# Designing a helical minibinder against NIS_1507

The target was NIS_1507, a UPF0235 family protein from Campylobacterota; the sequence used may represent one domain of it. The binding site lay mostly on loops, where small and polar residues sat among several lysines.

Target sequence: MWYKIEDDQVHMFIKAQPNASKNKIAGILGDSLKIAIKAPAVEGAANKELVKFLSKTFKVAKSDIVFASGETSKRKHIVMPYNKKIDDFIKELTQ

Starting design, a minibinder of 83 residues: GEEEEEEEEEDDEEVRDRFEDRMDPVFQFANDLIDLLEENGNIEEARRLQRLLNRFFIAFQRFLRRHPREVRRIIERLEEAEQ

Folding the sequences together gives this model.
């Protein structure tokens, strides 16, 4: 499962794909949410862009988006506050 | 008055988007190739290709940002060649 909800937080398991022409959620890939990132795969750049994209997409403050693991991996475990926008997204994607 | 048929309002961002959309499959393929090389144990080649792709991506984005008229000229010629 690409997500779990625990203690008012969503845990997302993300496969990041750098060097993309635009930031987008590209769908579910196995047990991960595939996210294309418009940034080179250079230390920190893709992570910064991913955080910015998630913040804008789900209306969550950047400081509330935490890497539980995967800062140096394409497969990332990210934790952020659960909210209505995220709930709507999950329902739309899994209906 | 009514706006006449002027050349499409050429928002430079819209032109860059068309160029980027055209390049997106190329970047996706390169990323998939790098992933495959890693999975098959060709780590050195994967790292070399990753470095090349990073440099190309950076140069590509810089070109798009700095040369809007050239970008427009190029994309229009490419679209003509496809017809």

All structures here came from modelling, and effects on binding were predicted by evaluating those models, not measured.

Binder helix 1 ran past the target's Asn19 and Ser21 and offered acidic side chains to nearby lysines. Helix 2 lay against target Asn19 and the loop from Lys38 to Ala41. Each mutant was made from the running best, initially the starting design, and compared with it. All substitutions refer to the binder.

## The polar face of helix 1

The E20A mutant performed about as well in silico as the starting design and was not kept. Binder Glu20 had rested on target Ser21 and formed a salt bridge with target Lys38, whereas alanine only grazed the serine. The ion pair seemed dispensable, as exposed ones often are when water competes for both charges.

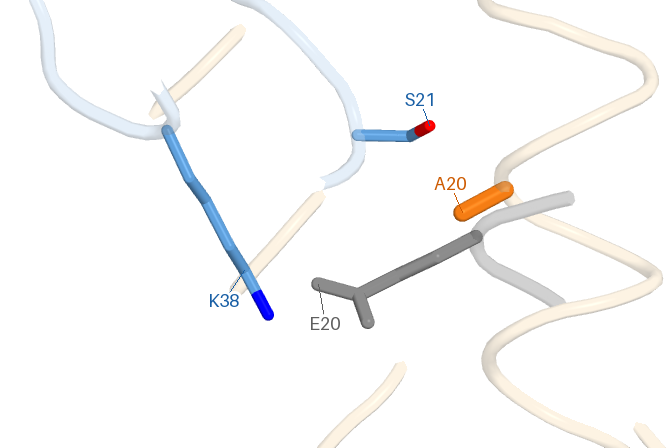
E20A beside target Ser21 and Lys38, with the old side chain in gray, the new one in orange and target residues in blue. Here and below, any dashes link polar atoms that lie close in one sampled model; the text goes by what most predictions agree on, which may be fewer bonds.

Q28S also left the calculation essentially unmoved and was set aside. Binder Gln28 had brushed target Lys24, and the shorter serine brushed target Gln17 instead. One marginal contact had replaced another.

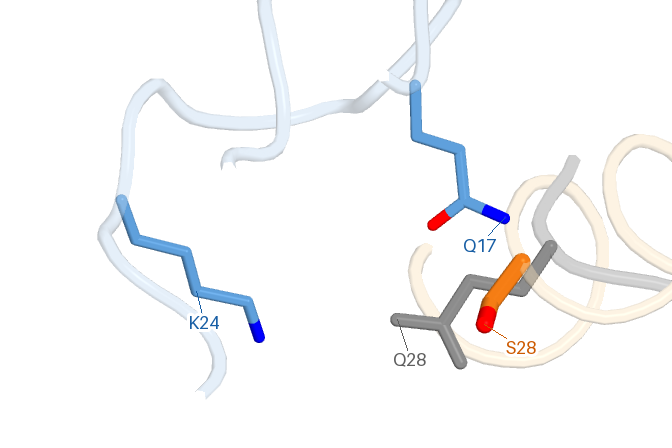
Q28S with target Gln17 and Lys24.

## The aromatic position and the acids of helix 1

F57W, on helix 2, outperformed the starting design in silico and became the running best. Binder Phe57 had packed against target Asn19, Lys38, Ala39 and Pro40. Tryptophan preserved that packing and added hydrogen bonds to the backbone of target Asn19 and Ala20. Its ring NH, which phenylalanine lacks, plausibly suited a loop with exposed backbone. The gain came although binder Asp21 lost its salt bridge to target Lys22.

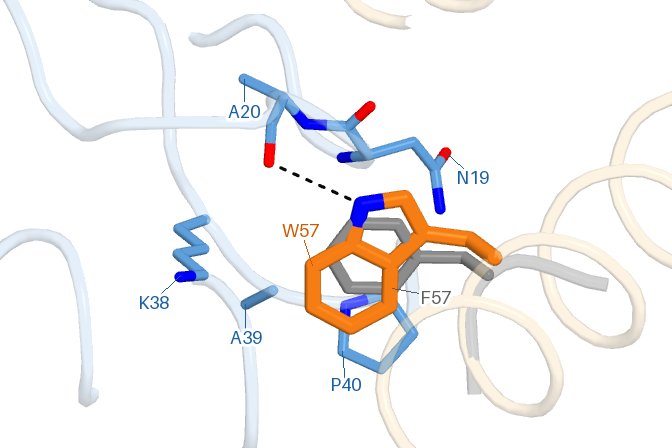
F57W among target Asn19, Ala20, Lys38, Ala39 and Pro40.

The mutant combining E20L, D24E and D35A was disfavored by the calculation. Leu20 gave up the salt bridge to target Lys38. Glu24 still hydrogen-bonded to target Ser21, though no longer to its backbone, and reached target Lys24. Ala35 lost the aspartate's salt bridges to target Lys15 and Lys74. Since position 20 had tolerated alanine, the lost charge at 35 was a likelier cause, but it was not isolated.

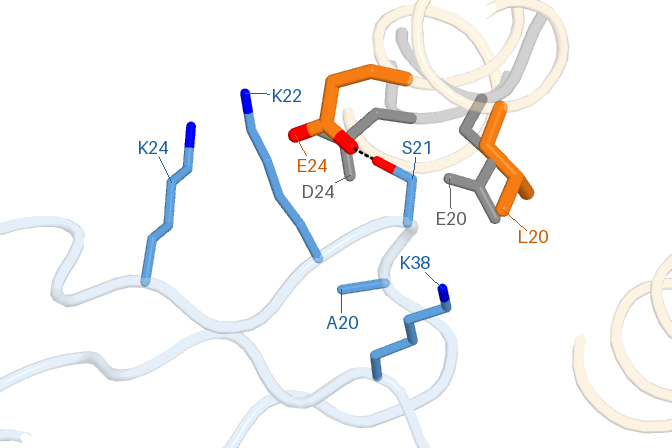
D24E and E20L near target Ser21, Lys22, Lys24 and Lys38.

## Helix 2 against the target loops

The calculation favored N54D, which joined Trp57 in the running best. Binder Asn54 had hydrogen-bonded to target Asn19 and the Ala41 backbone while packing on Pro40 and Ala41. Aspartate did all this and also bonded to the backbone of target Val42. A carboxylate accepts hydrogen bonds through both oxygens, so it probably matched the loop's consecutive backbone NH groups better than an amide did.

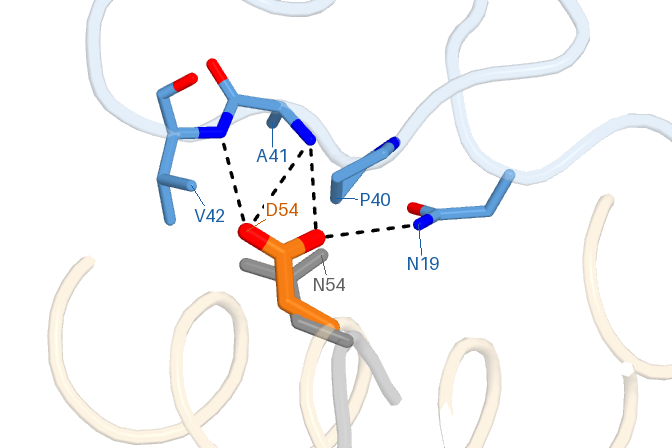
N54D with target Asn19, Pro40, Ala41 and Val42.

L53I made no appreciable difference in silico, and leucine stayed. Both isomers packed against target Asn19, suggesting that this contact tolerated a modest change of shape. Elsewhere, binder Asn31 lost its hydrogen bond to the backbone of target Pro18 without evident cost.

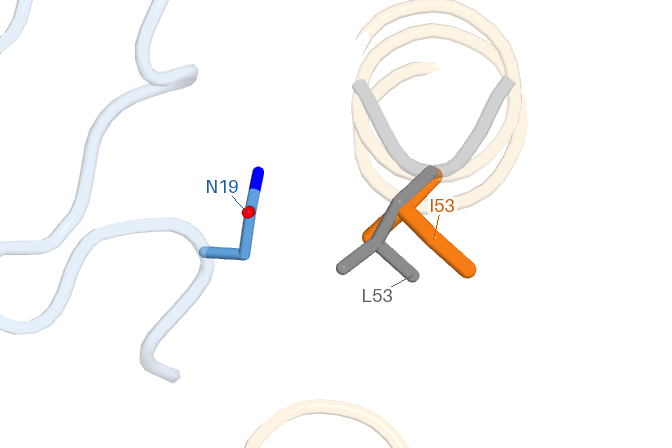
L53I next to target Asn19.

D54I underperformed the running best by a wide margin in silico. Isoleucine lay against target Ala41 but could make none of the aspartate's hydrogen bonds, and binder Asn31 also lost its bond to target Asn19. A hydrocarbon side chain here probably left the loop's polar groups covered but without partners.

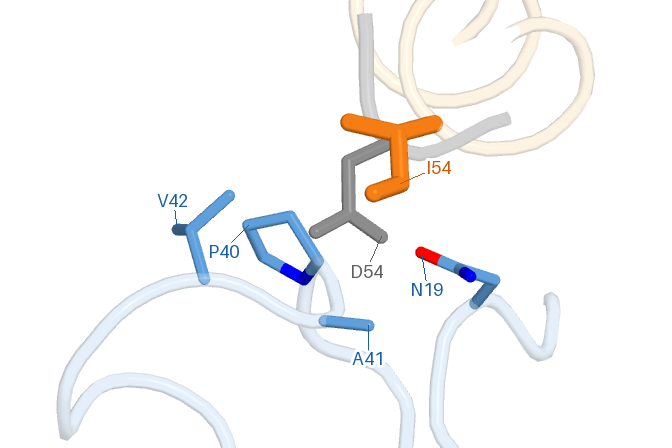
D54I facing target Asn19, Pro40, Ala41 and Val42.

Combining E20L, D54I and Q61Y gave a mutant that the calculation strongly disfavored. Binder Glu20 had rested on target Ser21, and Gln61 had grazed target Lys38, but the mutant could not be placed reliably enough to read its contacts. Losing Asp54 might have sufficed, given the previous result; the other substitutions could not be judged.

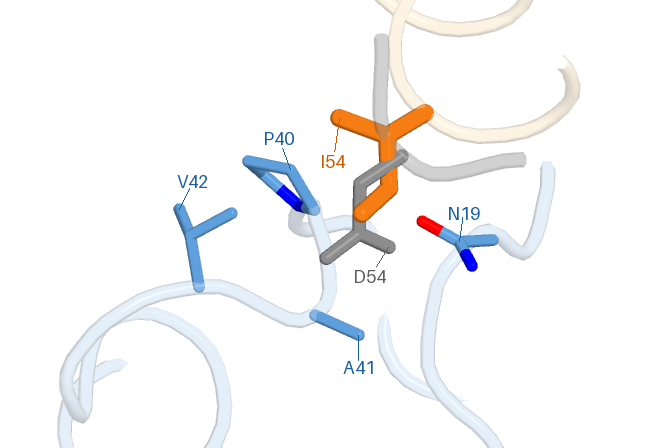
D54I from this combination, with target Asn19, Pro40, Ala41 and Val42.

Q50K underperformed in silico. In the running best, binder Gln50 on helix 2 hydrogen-bonded to target Asn19 and Lys74 and packed against Ala41. Lysine retained only the packing. It could not accept a hydrogen bond as the amide could, and its positive charge may have been unwelcome near target Lys74.

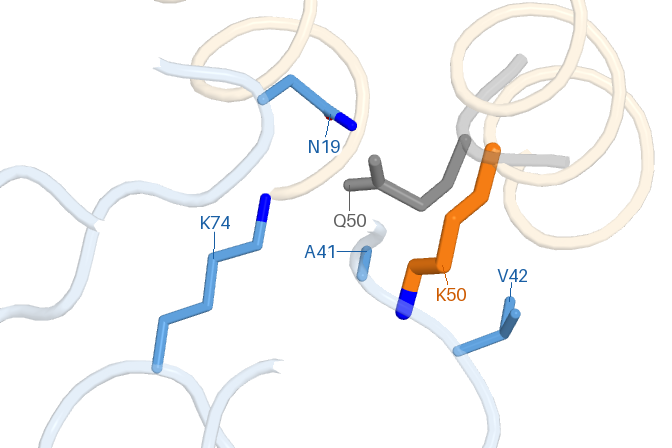
Q50K with target Asn19, Ala41, Val42 and Lys74.

## Helix 1 and its neighbors on helix 2

A mutant carrying E20N, Q28E and W57F came out level with the running best in the calculation and was not adopted. Asn20 still lay on target Ser21, while Glu28 traded a hydrogen bond to target Gln17 for packing there and a salt bridge to target Lys34. Phe57 kept much of the tryptophan's packing but lost its backbone hydrogen bond. The new ion pair may have offset that loss, though these effects were not separated.

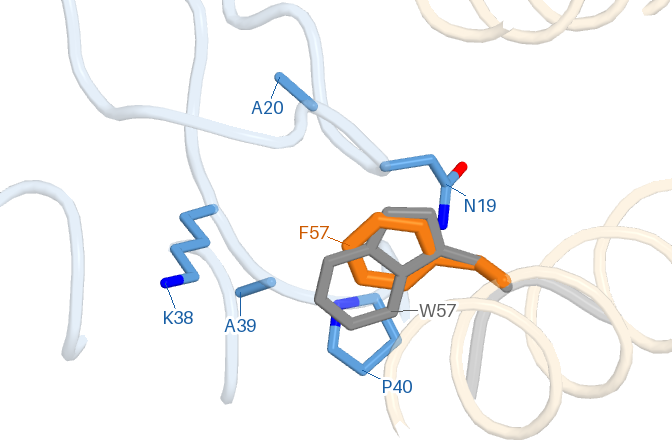
W57F with target Asn19, Ala20, Lys38, Ala39 and Pro40.

Q28T was neither favored nor disfavored, so glutamine remained. The threonine hydroxyl took over the hydrogen bond to target Gln17. Together with the serine result, this suggested that position 28 accepted polar side chains of various lengths.

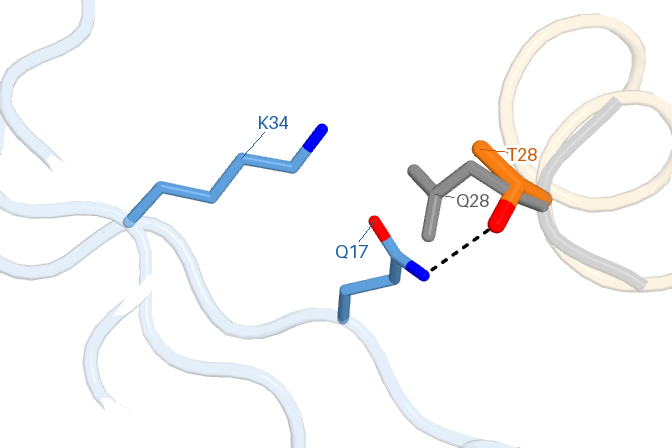
Q28T near target Gln17 and Lys34.

With D35P, performance in silico fell steeply. Binder Asp35 had paired with target Lys15 and Lys74, whereas proline made only glancing contact with Lys74. Binder Gln50 also lost its bond to target Asn19. Proline both removed the charge and lacked the backbone NH that a helix needs, so either effect could have contributed.

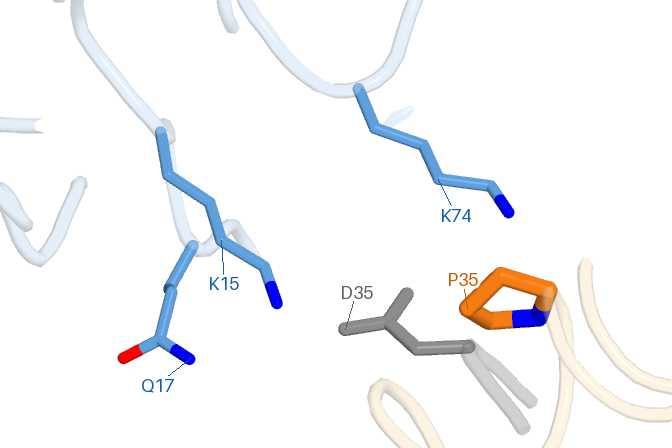
D35P with target Lys15, Gln17 and Lys74.

The I34V, L53W and W57F mutant was heavily disfavored by the calculation. Val34, like isoleucine, just reached target Lys74. Trp53 made only faint contact with target Asn19, where leucine had packed, and Phe57 lacked the bond to that residue's backbone. Binder Asn31 also lost its bonds to target Asn19 and Lys74. Phe57 had been tolerated in another combination, so the bulk of Trp53 was a reasonable but unproven suspect.

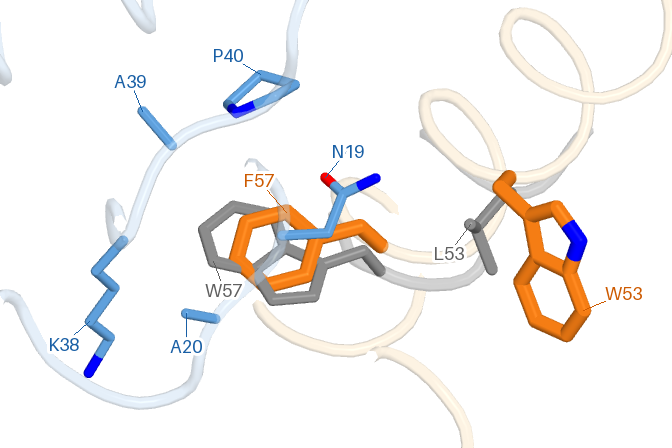
W57F and L53W with target Asn19, Ala20, Lys38, Ala39 and Pro40.

D24E, D35Q and W57Y together underperformed severely in silico. Glu24 kept its hydrogen bonds to target Ser21 but lost the packing, and Tyr57 bonded to the backbone of target Ala20 instead of Asn19. Neutral Gln35 formed no salt bridges, and binder Asn31 again parted from target Asn19 and Lys74. The result fitted a need for negative charge at 35 without establishing it.

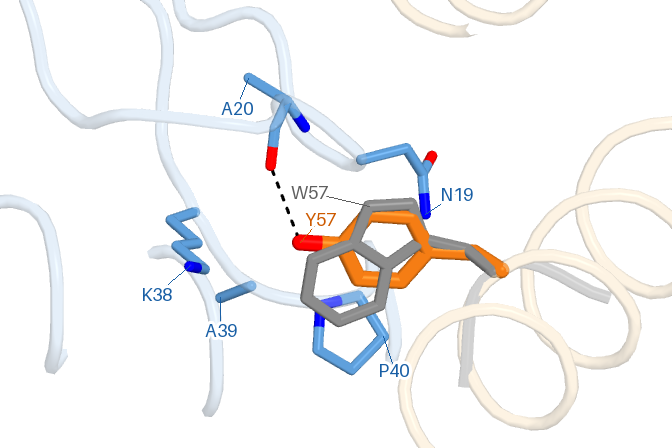
W57Y with target Asn19, Ala20, Lys38, Ala39 and Pro40.

The calculation strongly disfavored the combination of D21Y, D35M and Q50L. Tyr21 lost the aspartate's slight contact with target Lys22, and Met35 found no lasting partner. Leu50 packed against target Ala41 but could not hydrogen-bond to Asn19 or Lys74. Hydrophobic residues had thus displaced polar partners of target Lys74 on both helices, which probably explained much of the loss.

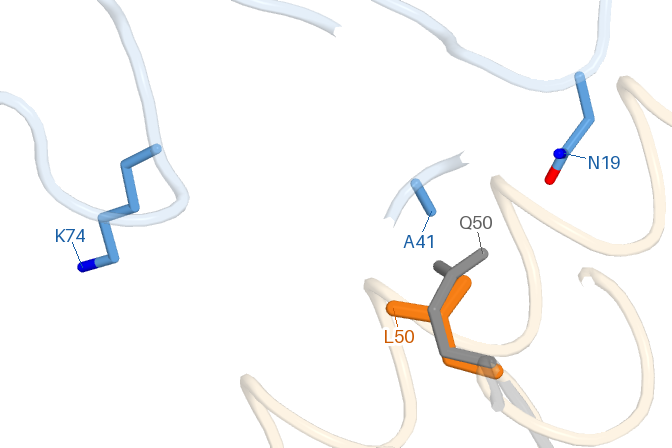
Q50L with target Asn19, Ala41 and Lys74.

## The rim and center of the interface

E20N, P25L and F60K together outperformed the running best in silico, and all were carried forward. Asn20 packed on target Ser21 as glutamate had. Position 25 had no lasting target contact before or after, and Lys60, unlike phenylalanine, just reached target Ser21. Binder Trp57 regained its bond to the backbone of target Ala20. These small changes did not clearly explain the gain. Removing a proline may have steadied helix 1, but no substitution could be credited alone.

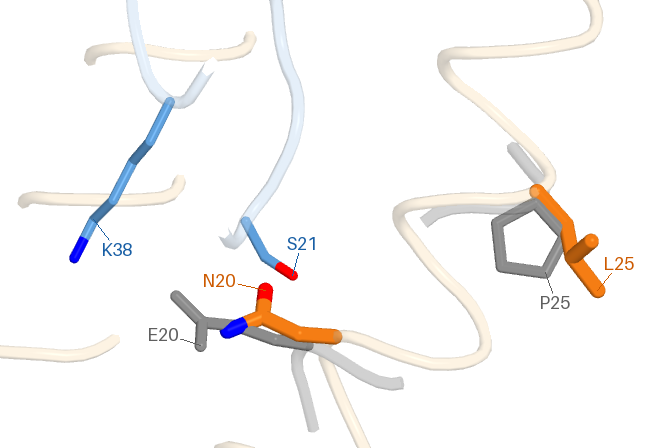
E20N and P25L, with target Ser21 and Lys38.

D54I, applied to this new running best, was strongly disfavored by the calculation. The model yielded no trustworthy binding arrangement. The recent substitutions apparently could not compensate for losing the aspartate's hydrogen bonds to target Asn19, Ala41 and Val42.

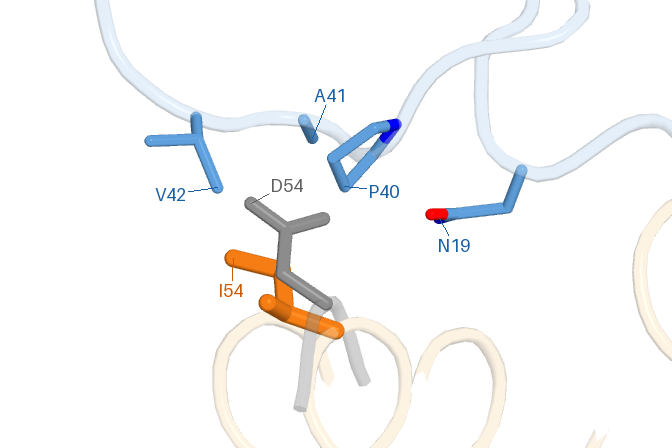
D54I with target Asn19, Pro40, Ala41 and Val42.

D54V likewise fell far short in silico. Valine packed against target Ala41 and Val42 but offered no side-chain hydrogen bonds, and binder Asn31 and Gln50 both lost their bonds to target Asn19. Since valine is close to aspartate in size, missing polarity seemed a better explanation than bulk.

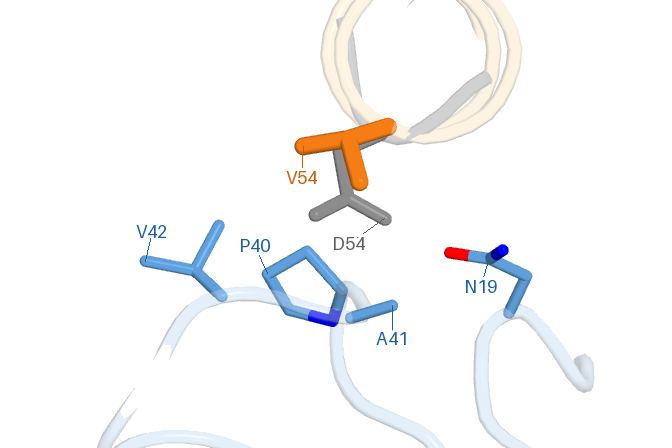
D54V with target Asn19, Pro40, Ala41 and Val42.

The N31M mutant underperformed in silico and was discarded. Binder Asn31, on helix 1, had hydrogen-bonded to target Asn19, Lys74 and the backbone of Pro18. Methionine merely lay against Pro18. An amide, able both to donate and to accept hydrogen bonds, appeared better suited to this polar junction.

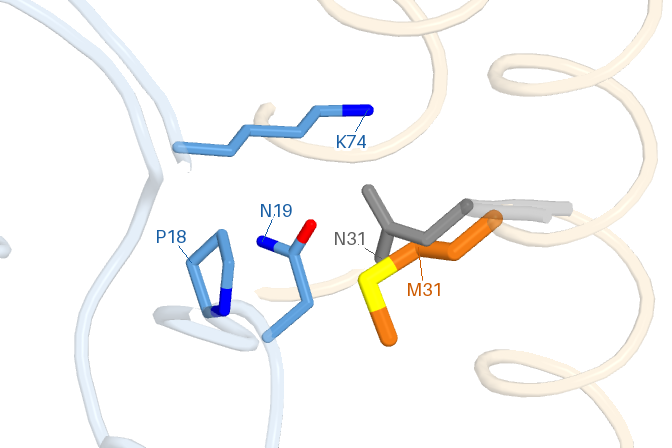
N31M with target Pro18, Asn19 and Lys74.

## The interface as a whole

The best design overall carried F57W, N54D, E20N, P25L and F60K. It far outperformed the starting design in silico, and its interface was predicted with confidence.

Final design: GEEEEEEEEEDDEEVRDRFNDRMDLVFQFANDLIDLLEENGNIEEARRLQRLLDRFWIAKQRFLRRHPREVRRIIERLEEAEQ

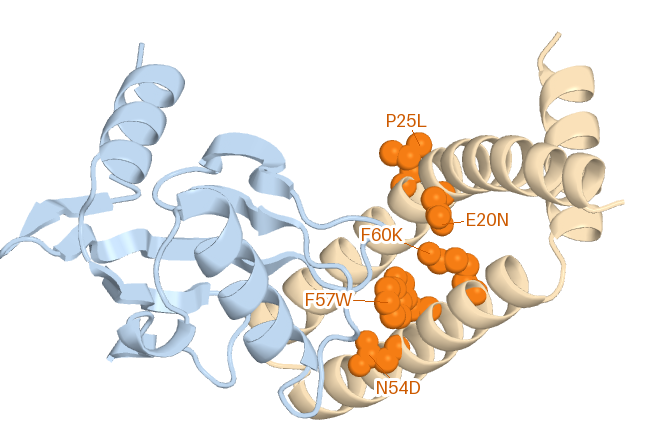
The final complex, with the target in pale blue, the binder in pale orange and side chains that differ from the start as orange spheres.

The predictions favored a hydrogen-bond network around target Asn19, supported by close packing. They favored aspartate at binder position 54, facing the backbone of target Ala41 and Val42, and amides at 31 and 50, bridging target Asn19 and Lys74. At 57, tryptophan combined packing on target Lys38 to Pro40 with backbone hydrogen bonds, although phenylalanine was tolerated in one combination.

Keeping an acid at binder position 35, between target Lys15 and Lys74, also appeared preferable, though every replacement involved proline or other substitutions. Position 53 accepted leucine or isoleucine, while 20 and 28 were permissive. Phe27 against target Asn19 and Asp24 against target Ser21 completed the modelled interface but were never varied alone.

The calculation argued against hydrophobic replacements at binder positions 54 and 31, lysine at 50 and proline at 35. At these positions, packing was not predicted to make up for lost hydrogen bonds or charge pairing.